# Nanobody design against a Flavobacteriales T9SS C-terminal target domain-containing protein

The target was a T9SS C-terminal target domain-containing protein from Flavobacteriales, and the sequence used may be a single domain of it.

Target sequence: MFCRVDLSIYPNPVFEFLHVSVSNDVIGESYQIVNQLGQVVLTGKIDNKNLILDLANIEKGIYILEVQTVKKELFKIL

The site combined strands and loops. The target's strands supplied Phe17, His19 and the stretch from Asn50 to Asp54, while its loops supplied the acidic Glu16 and Asp47. The binder was a 125-residue nanobody, numbered sequentially along its chain rather than by an antibody scheme.

Starting nanobody: QVQLQESGGGLVQAGGSLRLSCAASGGTSSINLMGWFRQAPGKEREFVAASRWRGDSTYYADSVRGRFTISRDNAKNTVYLEMNSLKPEDTAVYYCAAITSVGGDITTPSRYDFWGQGTQVTVSS

The predicted pose of the binder on its target:
Amino acid sequence: MFCRVDLSIYPNPVFEFLHVSVSNDVIGESYQIVNQLGQVVLTGKIDNKNLILDLANIEKGIYILEVQTVKKELFKIL
Amino acid sequence: QVQLQESGGGLVQAGGSLRLSCAASGGTSSINLMGWFRQAPGKEREFVAASRWRGDSTYYADSVRGRFTISRDNAKNTVYLEMNSLKPEDTAVYYCAAITSVGGDITTPSRYDFWGQGTQVTVSS
């Protein structure tokens, strides 16, 4: 039986500000954004159920947003 | 080192308007984004609005969207928060803050590198 972590993001594709919504049970946990080479390009803490991530200096391309290593969302930066 | 000074707070009746100013000085060329936070008694600082320092991007907390407008005058190194249709729940100390790097959650107070001392806004019913 697995704990479910709700994770949603918008917009996708995104220009610079990614809206992230998570379930309350991951507040206090970490997130990371990983590029196609597996490199972590952004990391931080989840302080509330809604975050706005500034992606302005991240190169365009395909990325994965990861929370608790078990919930992942694929997205594209334009 | 960046220094921030808020002004424009005060007492206003519900439904009224106020305009806050935040003047930045020192190292202002390093500023990436400016934000407004607020803190009511007994609560944590909460995000209100943010504006890219060089660019047109702005963002608002859902609780103030449509009522508050953030703007800037880079020639004066100043960011403004125009607050309309004020409600008693908007009563708080309002803080101006600056980010000098890029990335991360702009709604998190710990993300902001420099802070003003705050200005009190009180909205009476």

All structures and binding effects here were computed, and experiments would be needed to confirm them.

At the start, the binder's CDR3 ran alongside a target strand, with Gly104 and Ile106 making backbone hydrogen bonds to target Asp54 and Ile52. In CDR2, binder Arg52 formed salt bridges with target Glu16 and Asp54, and binder Leu33 in CDR1 touched target Phe17. Each step mutated the working design, meaning the best so far, and was compared with it.

## Step 1: Thr107Tyr

Thr107Tyr, in CDR3, had a positive predicted effect. Threonine had touched only target Ile52, whereas tyrosine also reached Asn48, Asn50 and Leu51, probably because its broad ring could cover more of the strand. Elsewhere, binder Phe47 met target Ile52, and binder Tyr59 and Gly103 gained hydrogen bonds to target His19 and Asp54, although binder Thr108 lost its bond to target Asp47. Tyr107 entered the working design.

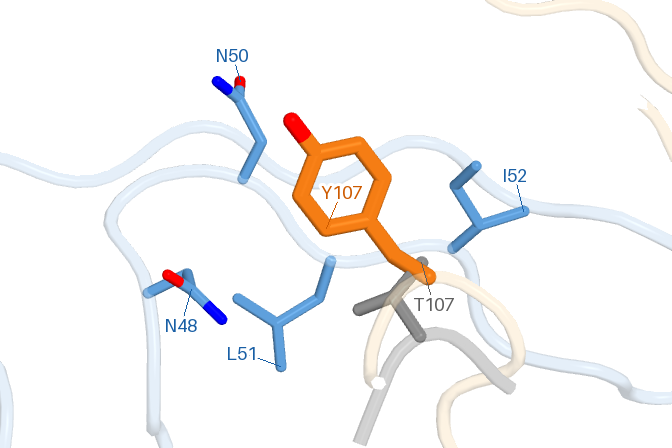
Thr107Tyr, with the old side chain in gray, the new one in orange, and target Asn48, Asn50, Leu51 and Ile52 in blue. In every panel, a dashed line is a polar contact in that particular model; some don't hold up in repeat predictions, and the text doesn't count them.

## Step 2: Gly104Tyr

The predicted effect of Gly104Tyr, also in CDR3, was strongly negative. Glycine had paired its backbone with that of target Asp54, but the mutant could not be placed reliably on the target. With no trustworthy contacts to examine, the cause was unclear, and glycine stayed.

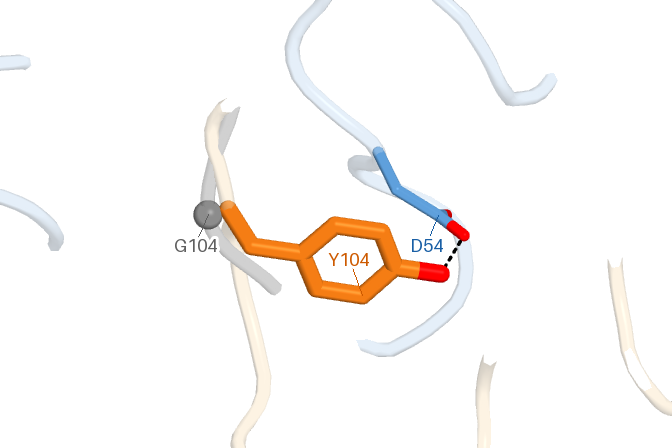
Gly104Tyr beside target Asp54.

## Step 3: Tyr59Met and Asp105Tyr

Combining Tyr59Met in CDR2 with Asp105Tyr in CDR3 was predicted to have a large negative effect. Tyr59 had touched target Phe17 and Ile52 and hydrogen-bonded to His19, while Asp105 had rested against target Leu51 and bonded to the Ile52 backbone. No dependable complex emerged, so the pair was dropped without either mutation being singled out.

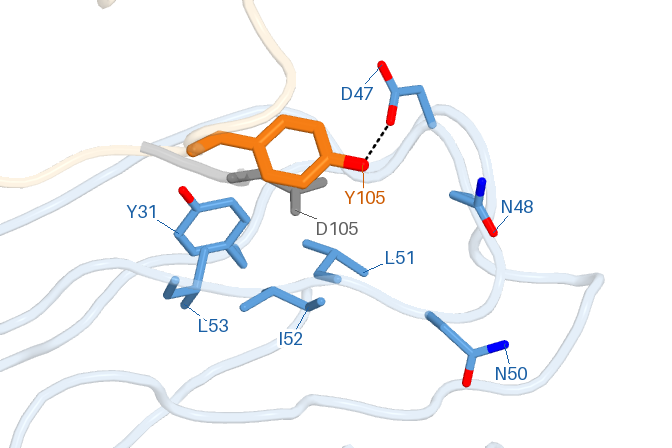
Asp105Tyr among target Tyr31, Asp47, Asn48 and the stretch from Asn50 to Leu53.

## Step 4: Thr108Asp

For Thr108Asp in CDR3, the predicted effect was negative. Threonine had only grazed target Asp47, and aspartate put a like charge close to it. Repulsion was the likely cost, and binder Phe47, Val102 and Gly103 also lost contacts with target Ile52, Ala56 and Asp54, respectively. Threonine was retained.

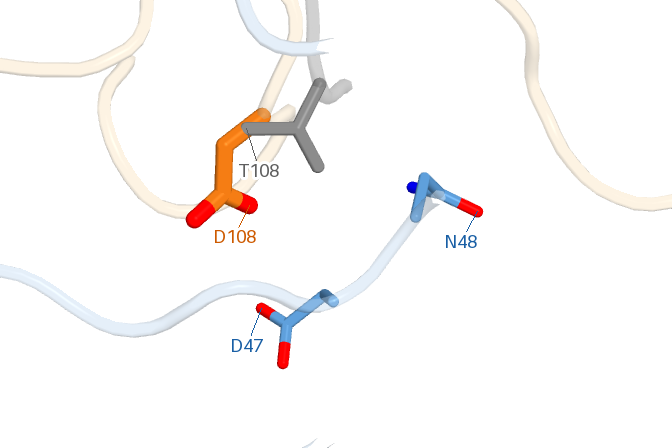
Thr108Asp near target Asp47 and Asn48.

## Step 5: Tyr59Trp and Asp105Glu

Tyr59Trp together with Asp105Glu gave a strongly negative predicted effect. Both side chains grew, one facing target Phe17, His19 and Ile52 and the other facing Leu51 and the Ile52 backbone. Crowding at either spot was conceivable, but the binding mode became too uncertain to tell. Neither mutation was kept.

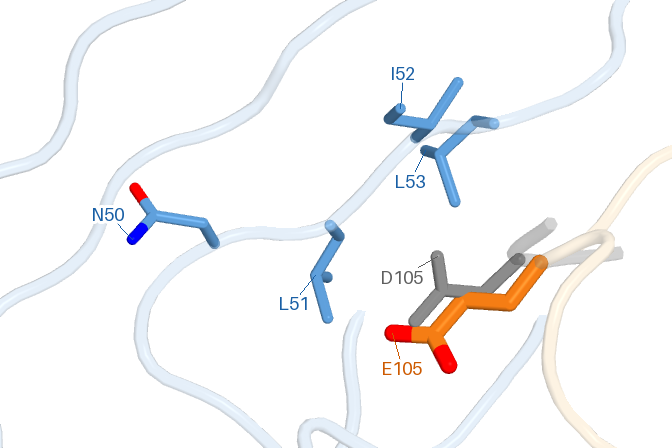
Asp105Glu alongside target Asn50, Leu51, Ile52 and Leu53.

## Step 6: Arg52Leu and Tyr107Ala

A large negative effect was predicted for Arg52Leu with Tyr107Ala. Leucine could not reproduce arginine's salt bridges to target Glu16 and Asp54, and alanine lacked the ring that had covered target Asn48 and Asn50 through Ile52. Either loss could have mattered, and the model found no convincing placement. The working design was unchanged.

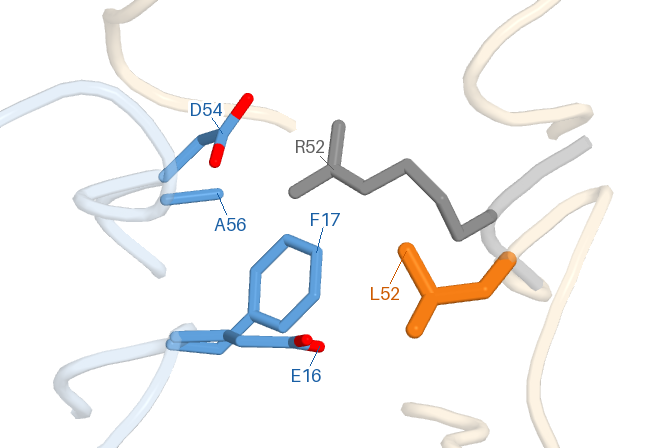
Arg52Leu with target Glu16, Phe17, Asp54 and Ala56.

## Step 7: Tyr59Thr and Gly104Tyr

Tyr59Thr with Gly104Tyr had a strongly positive predicted effect. Threonine preserved the contacts with target Phe17 and Ile52 and the hydrogen bond to His19, while Tyr104 kept the backbone bond to target Asp54 and reached Leu42. Binder Ser57 settled against target Glu16, and framework Asp62 bonded to target Tyr10. Binder Val102 and Gly103 gave up their contacts with target Ala56, Asn57 and Asp54.

The shorter residue at 59 may have let the nanobody sit closer, although this step alone could not divide the credit. Both mutations were carried forward, including the one that had fared so poorly by itself in step 2.

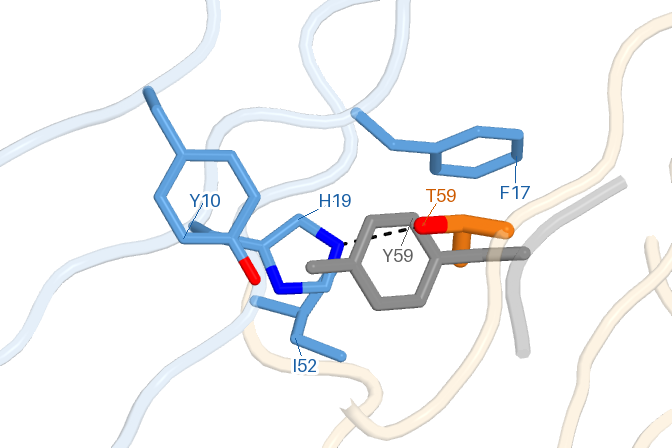
Tyr59Thr facing target Tyr10, Phe17, His19 and Ile52.

## Step 8: Tyr104Ser

Tyr104Ser was about neutral in its predicted effect. Serine lost the contact with target Leu42 but maintained the backbone hydrogen bond to Asp54, suggesting that the ring contributed little. Tyrosine remained in the working design.

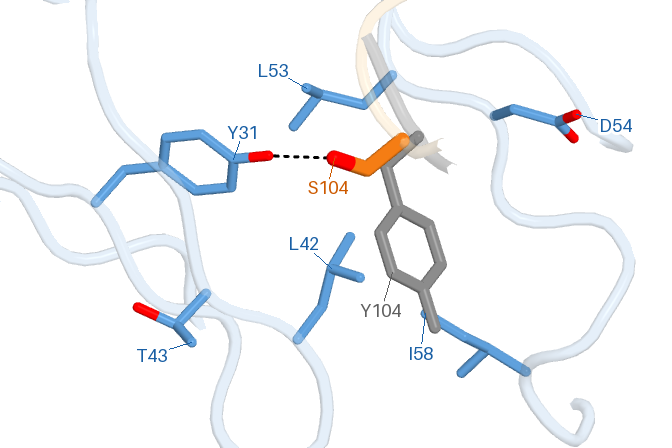
Tyr104Ser amid target Tyr31, Leu42, Leu53, Asp54 and Ile58.

## Step 9: Ile106Leu

The effect predicted for Ile106Leu in CDR3 was negative. Leucine kept the contacts with target Phe17 and Ile52, including the backbone bond, and also touched Asp54, but binder Thr59 lost contact with target Ile52. Isoleucine branches nearer the backbone, a shape that suits strands and probably fitted this hydrophobic patch better. It was retained.

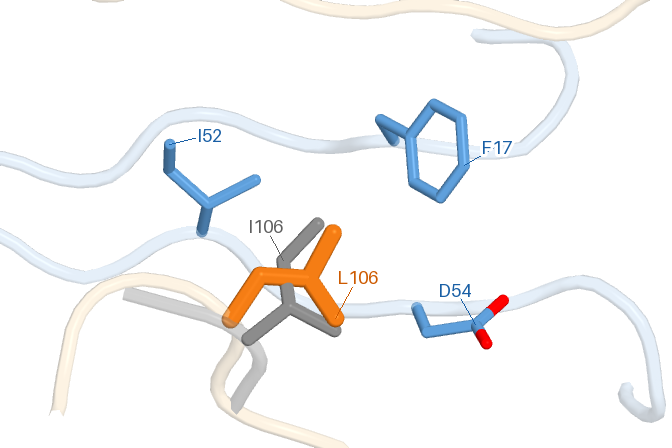
Ile106Leu against target Phe17, Ile52 and Asp54.

## Step 10: Arg52Gly

Arg52Gly produced a large negative predicted effect. Arginine had bridged to target Glu16 and Asp54 while lying against Phe17, whereas glycine made only faint contact with Glu16 and Phe17. As a single mutation, it showed how much the prediction depended on this side chain, probably for both charge and packing. Arginine stayed.

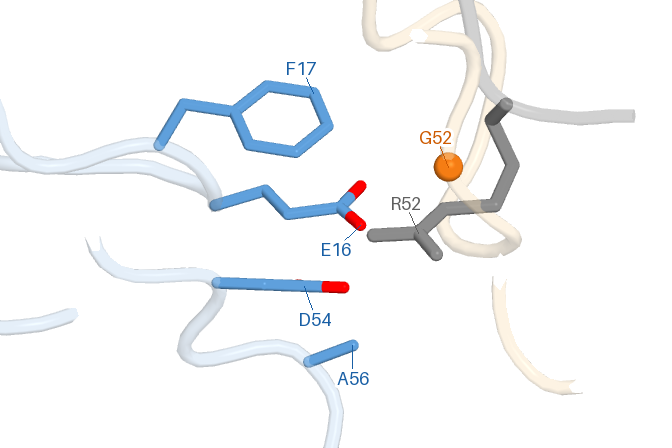
Arg52Gly near target Glu16, Phe17, Asp54 and Ala56.

## Step 11: Arg52Leu and Tyr104Phe

With Arg52Leu and Tyr104Phe, the predicted effect was strongly negative. The pair removed the positive charge beside target Glu16 and Asp54 and the hydroxyl from the ring touching Leu42, and no reliable complex was obtained. Steps 8 and 10 made the loss of arginine the likelier cause. Both mutations were discarded.

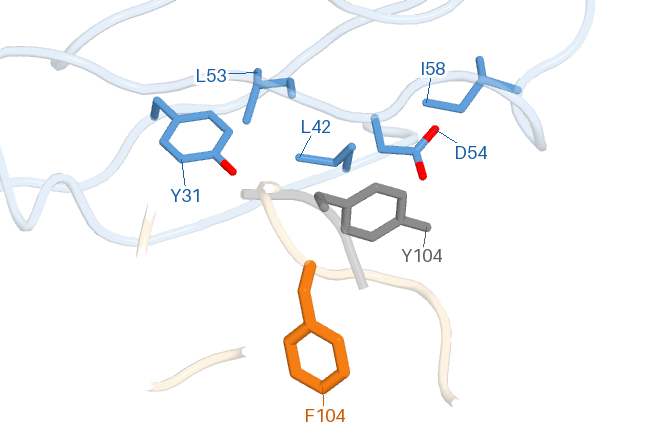
Tyr104Phe, laid onto the earlier design's pose, with target Tyr31, Leu42, Leu53, Asp54 and Ile58.

## Step 12: Asp105Ser

Asp105Ser had a negative predicted effect. Aspartate's contact with target Leu51 and its hydrogen bond to the Ile52 backbone gave way to a light brush against Ile52 and Leu53. Serine was probably too short to do the same job. Binder Thr108 regained its bond to target Asp47, but that did not compensate, and the mutation was dropped.

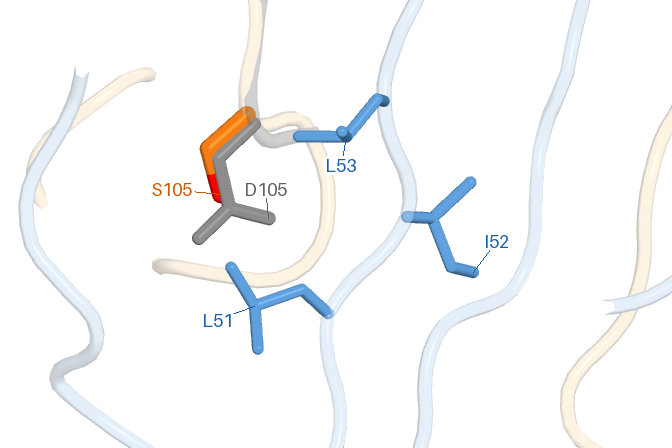
Asp105Ser next to target Leu51, Ile52 and Leu53.

## Step 13: Asp105Asn

For Asp105Asn, the predicted effect was positive. Asparagine, nearly the same size as aspartate, preserved the contact with target Leu51 and the bond to the Ile52 backbone, and binder Thr108 bonded to target Asp47. Serine had restored that last bond too, so the gain plausibly came from keeping the reach while shedding a negative charge near an acidic surface. Asn105 joined the working design.

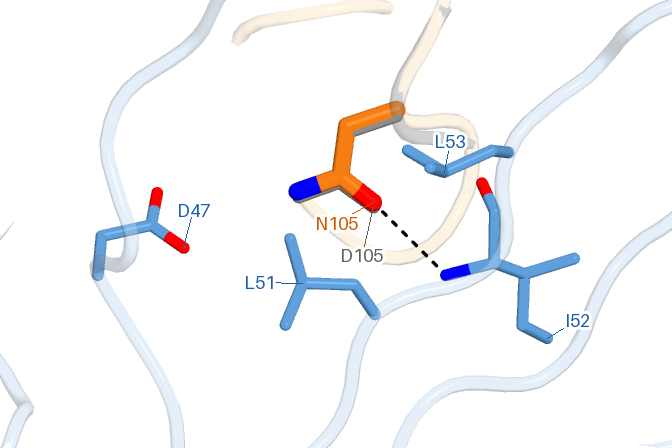
Asp105Asn with target Asp47, Leu51, Ile52 and Leu53.

## Step 14: Ile106Tyr

The prediction for Ile106Tyr was a large negative effect. Tyrosine kept isoleucine's contacts with target Phe17 and Ile52 and added packing and a hydrogen bond at Asp54, while binder Asn105 bonded to target Asp47. However, binder Tyr104 lost its backbone bond to target Asp54. The bulky ring may have disturbed the pairing of CDR3 with the strand, outweighing the new contacts. Isoleucine stayed.

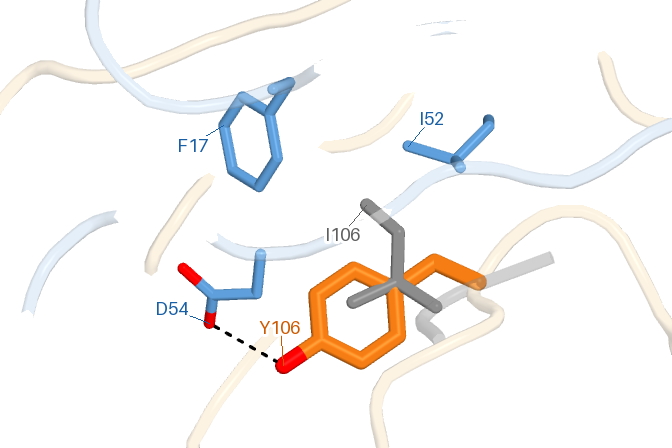
Ile106Tyr beside target Phe17, Ile52 and Asp54.

## Step 15: Asn32His

Asn32His, in CDR1, made essentially no predicted difference. Asparagine had been only marginally in contact with target Asp54, and histidine found no consistent partner. The position appeared peripheral, and the mutation was not adopted.

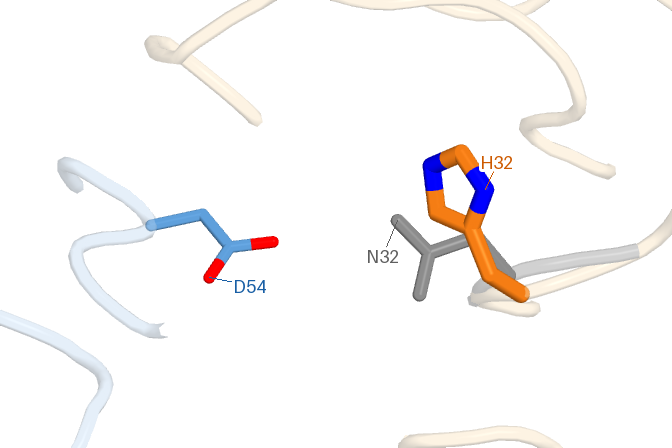
Asn32His and target Asp54.

## Step 16: Tyr104Phe

On its own, Tyr104Phe had a roughly neutral predicted effect. Phenylalanine reproduced both the contact with target Leu42 and the backbone bond to Asp54. The hydroxyl thus seemed dispensable, which further implicated Arg52Leu in step 11. The working design kept tyrosine.

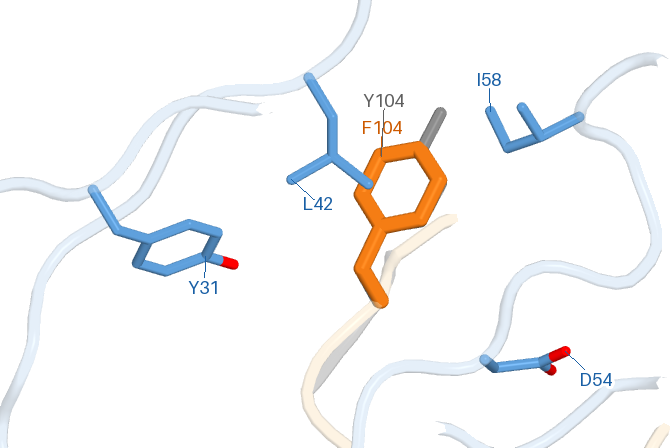
Tyr104Phe near target Tyr31, Leu42, Asp54 and Ile58.

## Step 17: Tyr107Leu

A negative effect was predicted for Tyr107Leu. Leucine still touched target Asn50, Leu51 and Ile52 but fell short of Asn48. Together with the threonine replaced in step 1, this suggested that the position benefited from tyrosine's length and flat surface. Tyr107 was retained.

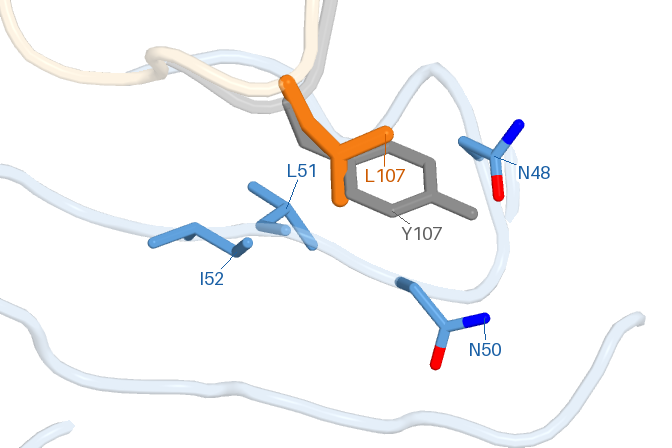
Tyr107Leu along target Asn48, Asn50, Leu51 and Ile52.

## Step 18: Arg52Lys

Arg52Lys was negative in its predicted effect. Lysine kept the contact with target Phe17 and the salt bridge to Asp54 but lost the bridge to Glu16, while binder Asn105 picked up a contact with target Leu53. Arginine's broad guanidinium group could apparently engage both acids where lysine's compact amine could not, so arginine stayed.

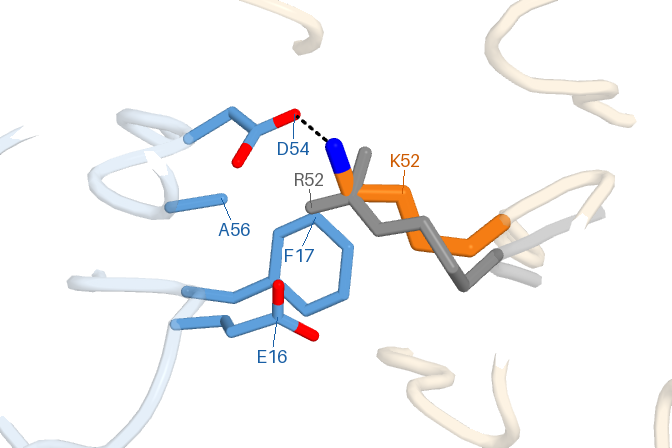
Arg52Lys with target Glu16, Phe17, Asp54 and Ala56.

## Step 19: Tyr104Gly

Reverting with Tyr104Gly left the predicted binding about the same. The contact with target Leu42 disappeared and the backbone bond to Asp54 persisted, while binder Val102 again touched target Ala56 and Asn57 and binder Gly103 bonded to target Asp54. This pointed to Tyr59Thr as the main source of the gain in step 7, though it did not explain step 2. The reversion was not adopted.

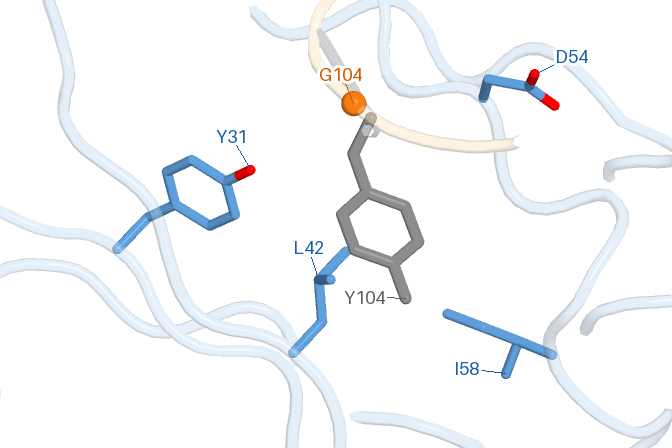
Tyr104Gly among target Tyr31, Leu42, Asp54 and Ile58.

## The final design

The best design was the one reached in step 13, carrying Tyr59Thr, Gly104Tyr, Asp105Asn and Thr107Tyr. Its predicted binding was far better than that of the starting nanobody, and its interface was modelled with confidence.

Final nanobody: QVQLQESGGGLVQAGGSLRLSCAASGGTSSINLMGWFRQAPGKEREFVAASRWRGDSTTYADSVRGRFTISRDNAKNTVYLEMNSLKPEDTAVYYCAAITSVGYNIYTPSRYDFWGQGTQVTVSS

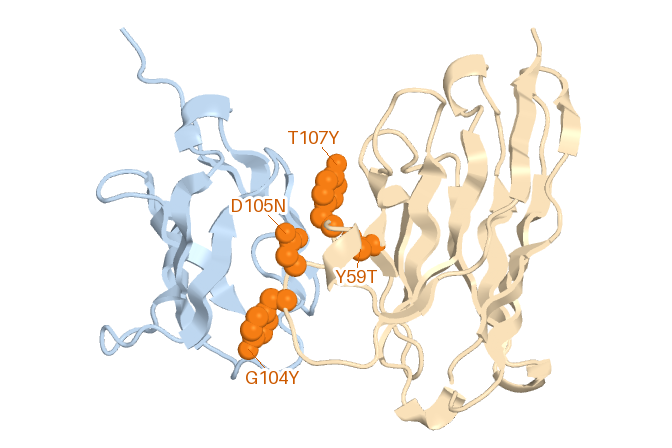
The whole final complex, with the target in pale blue, the binder in pale orange and the side chains that differ from the start as orange spheres.

## What the target wants from a binder

The predictions favored a CDR3 paired with the target strand through backbone bonds from binder positions 104 and 106 to target Asp54 and Ile52. Isoleucine suited 106 best, against target Phe17 and Ile52. Position 105 preferred asparagine, neutral and long enough to bond to the target backbone, and 107 preferred a tyrosine reaching target Asn48. Once Thr59 was present, 104 accepted glycine, serine, phenylalanine or tyrosine about equally.

In CDR2, the predictions favored arginine at binder position 52, spanning target Glu16 and Asp54, and a small polar threonine at 59, facing target Phe17, His19 and Ile52.

They disfavored replacing binder Arg52, even with lysine, putting leucine or tyrosine at 106, and shortening 105 or 107. Negative charge was also best avoided at binder position 108, where a neutral threonine could hydrogen-bond to target Asp47.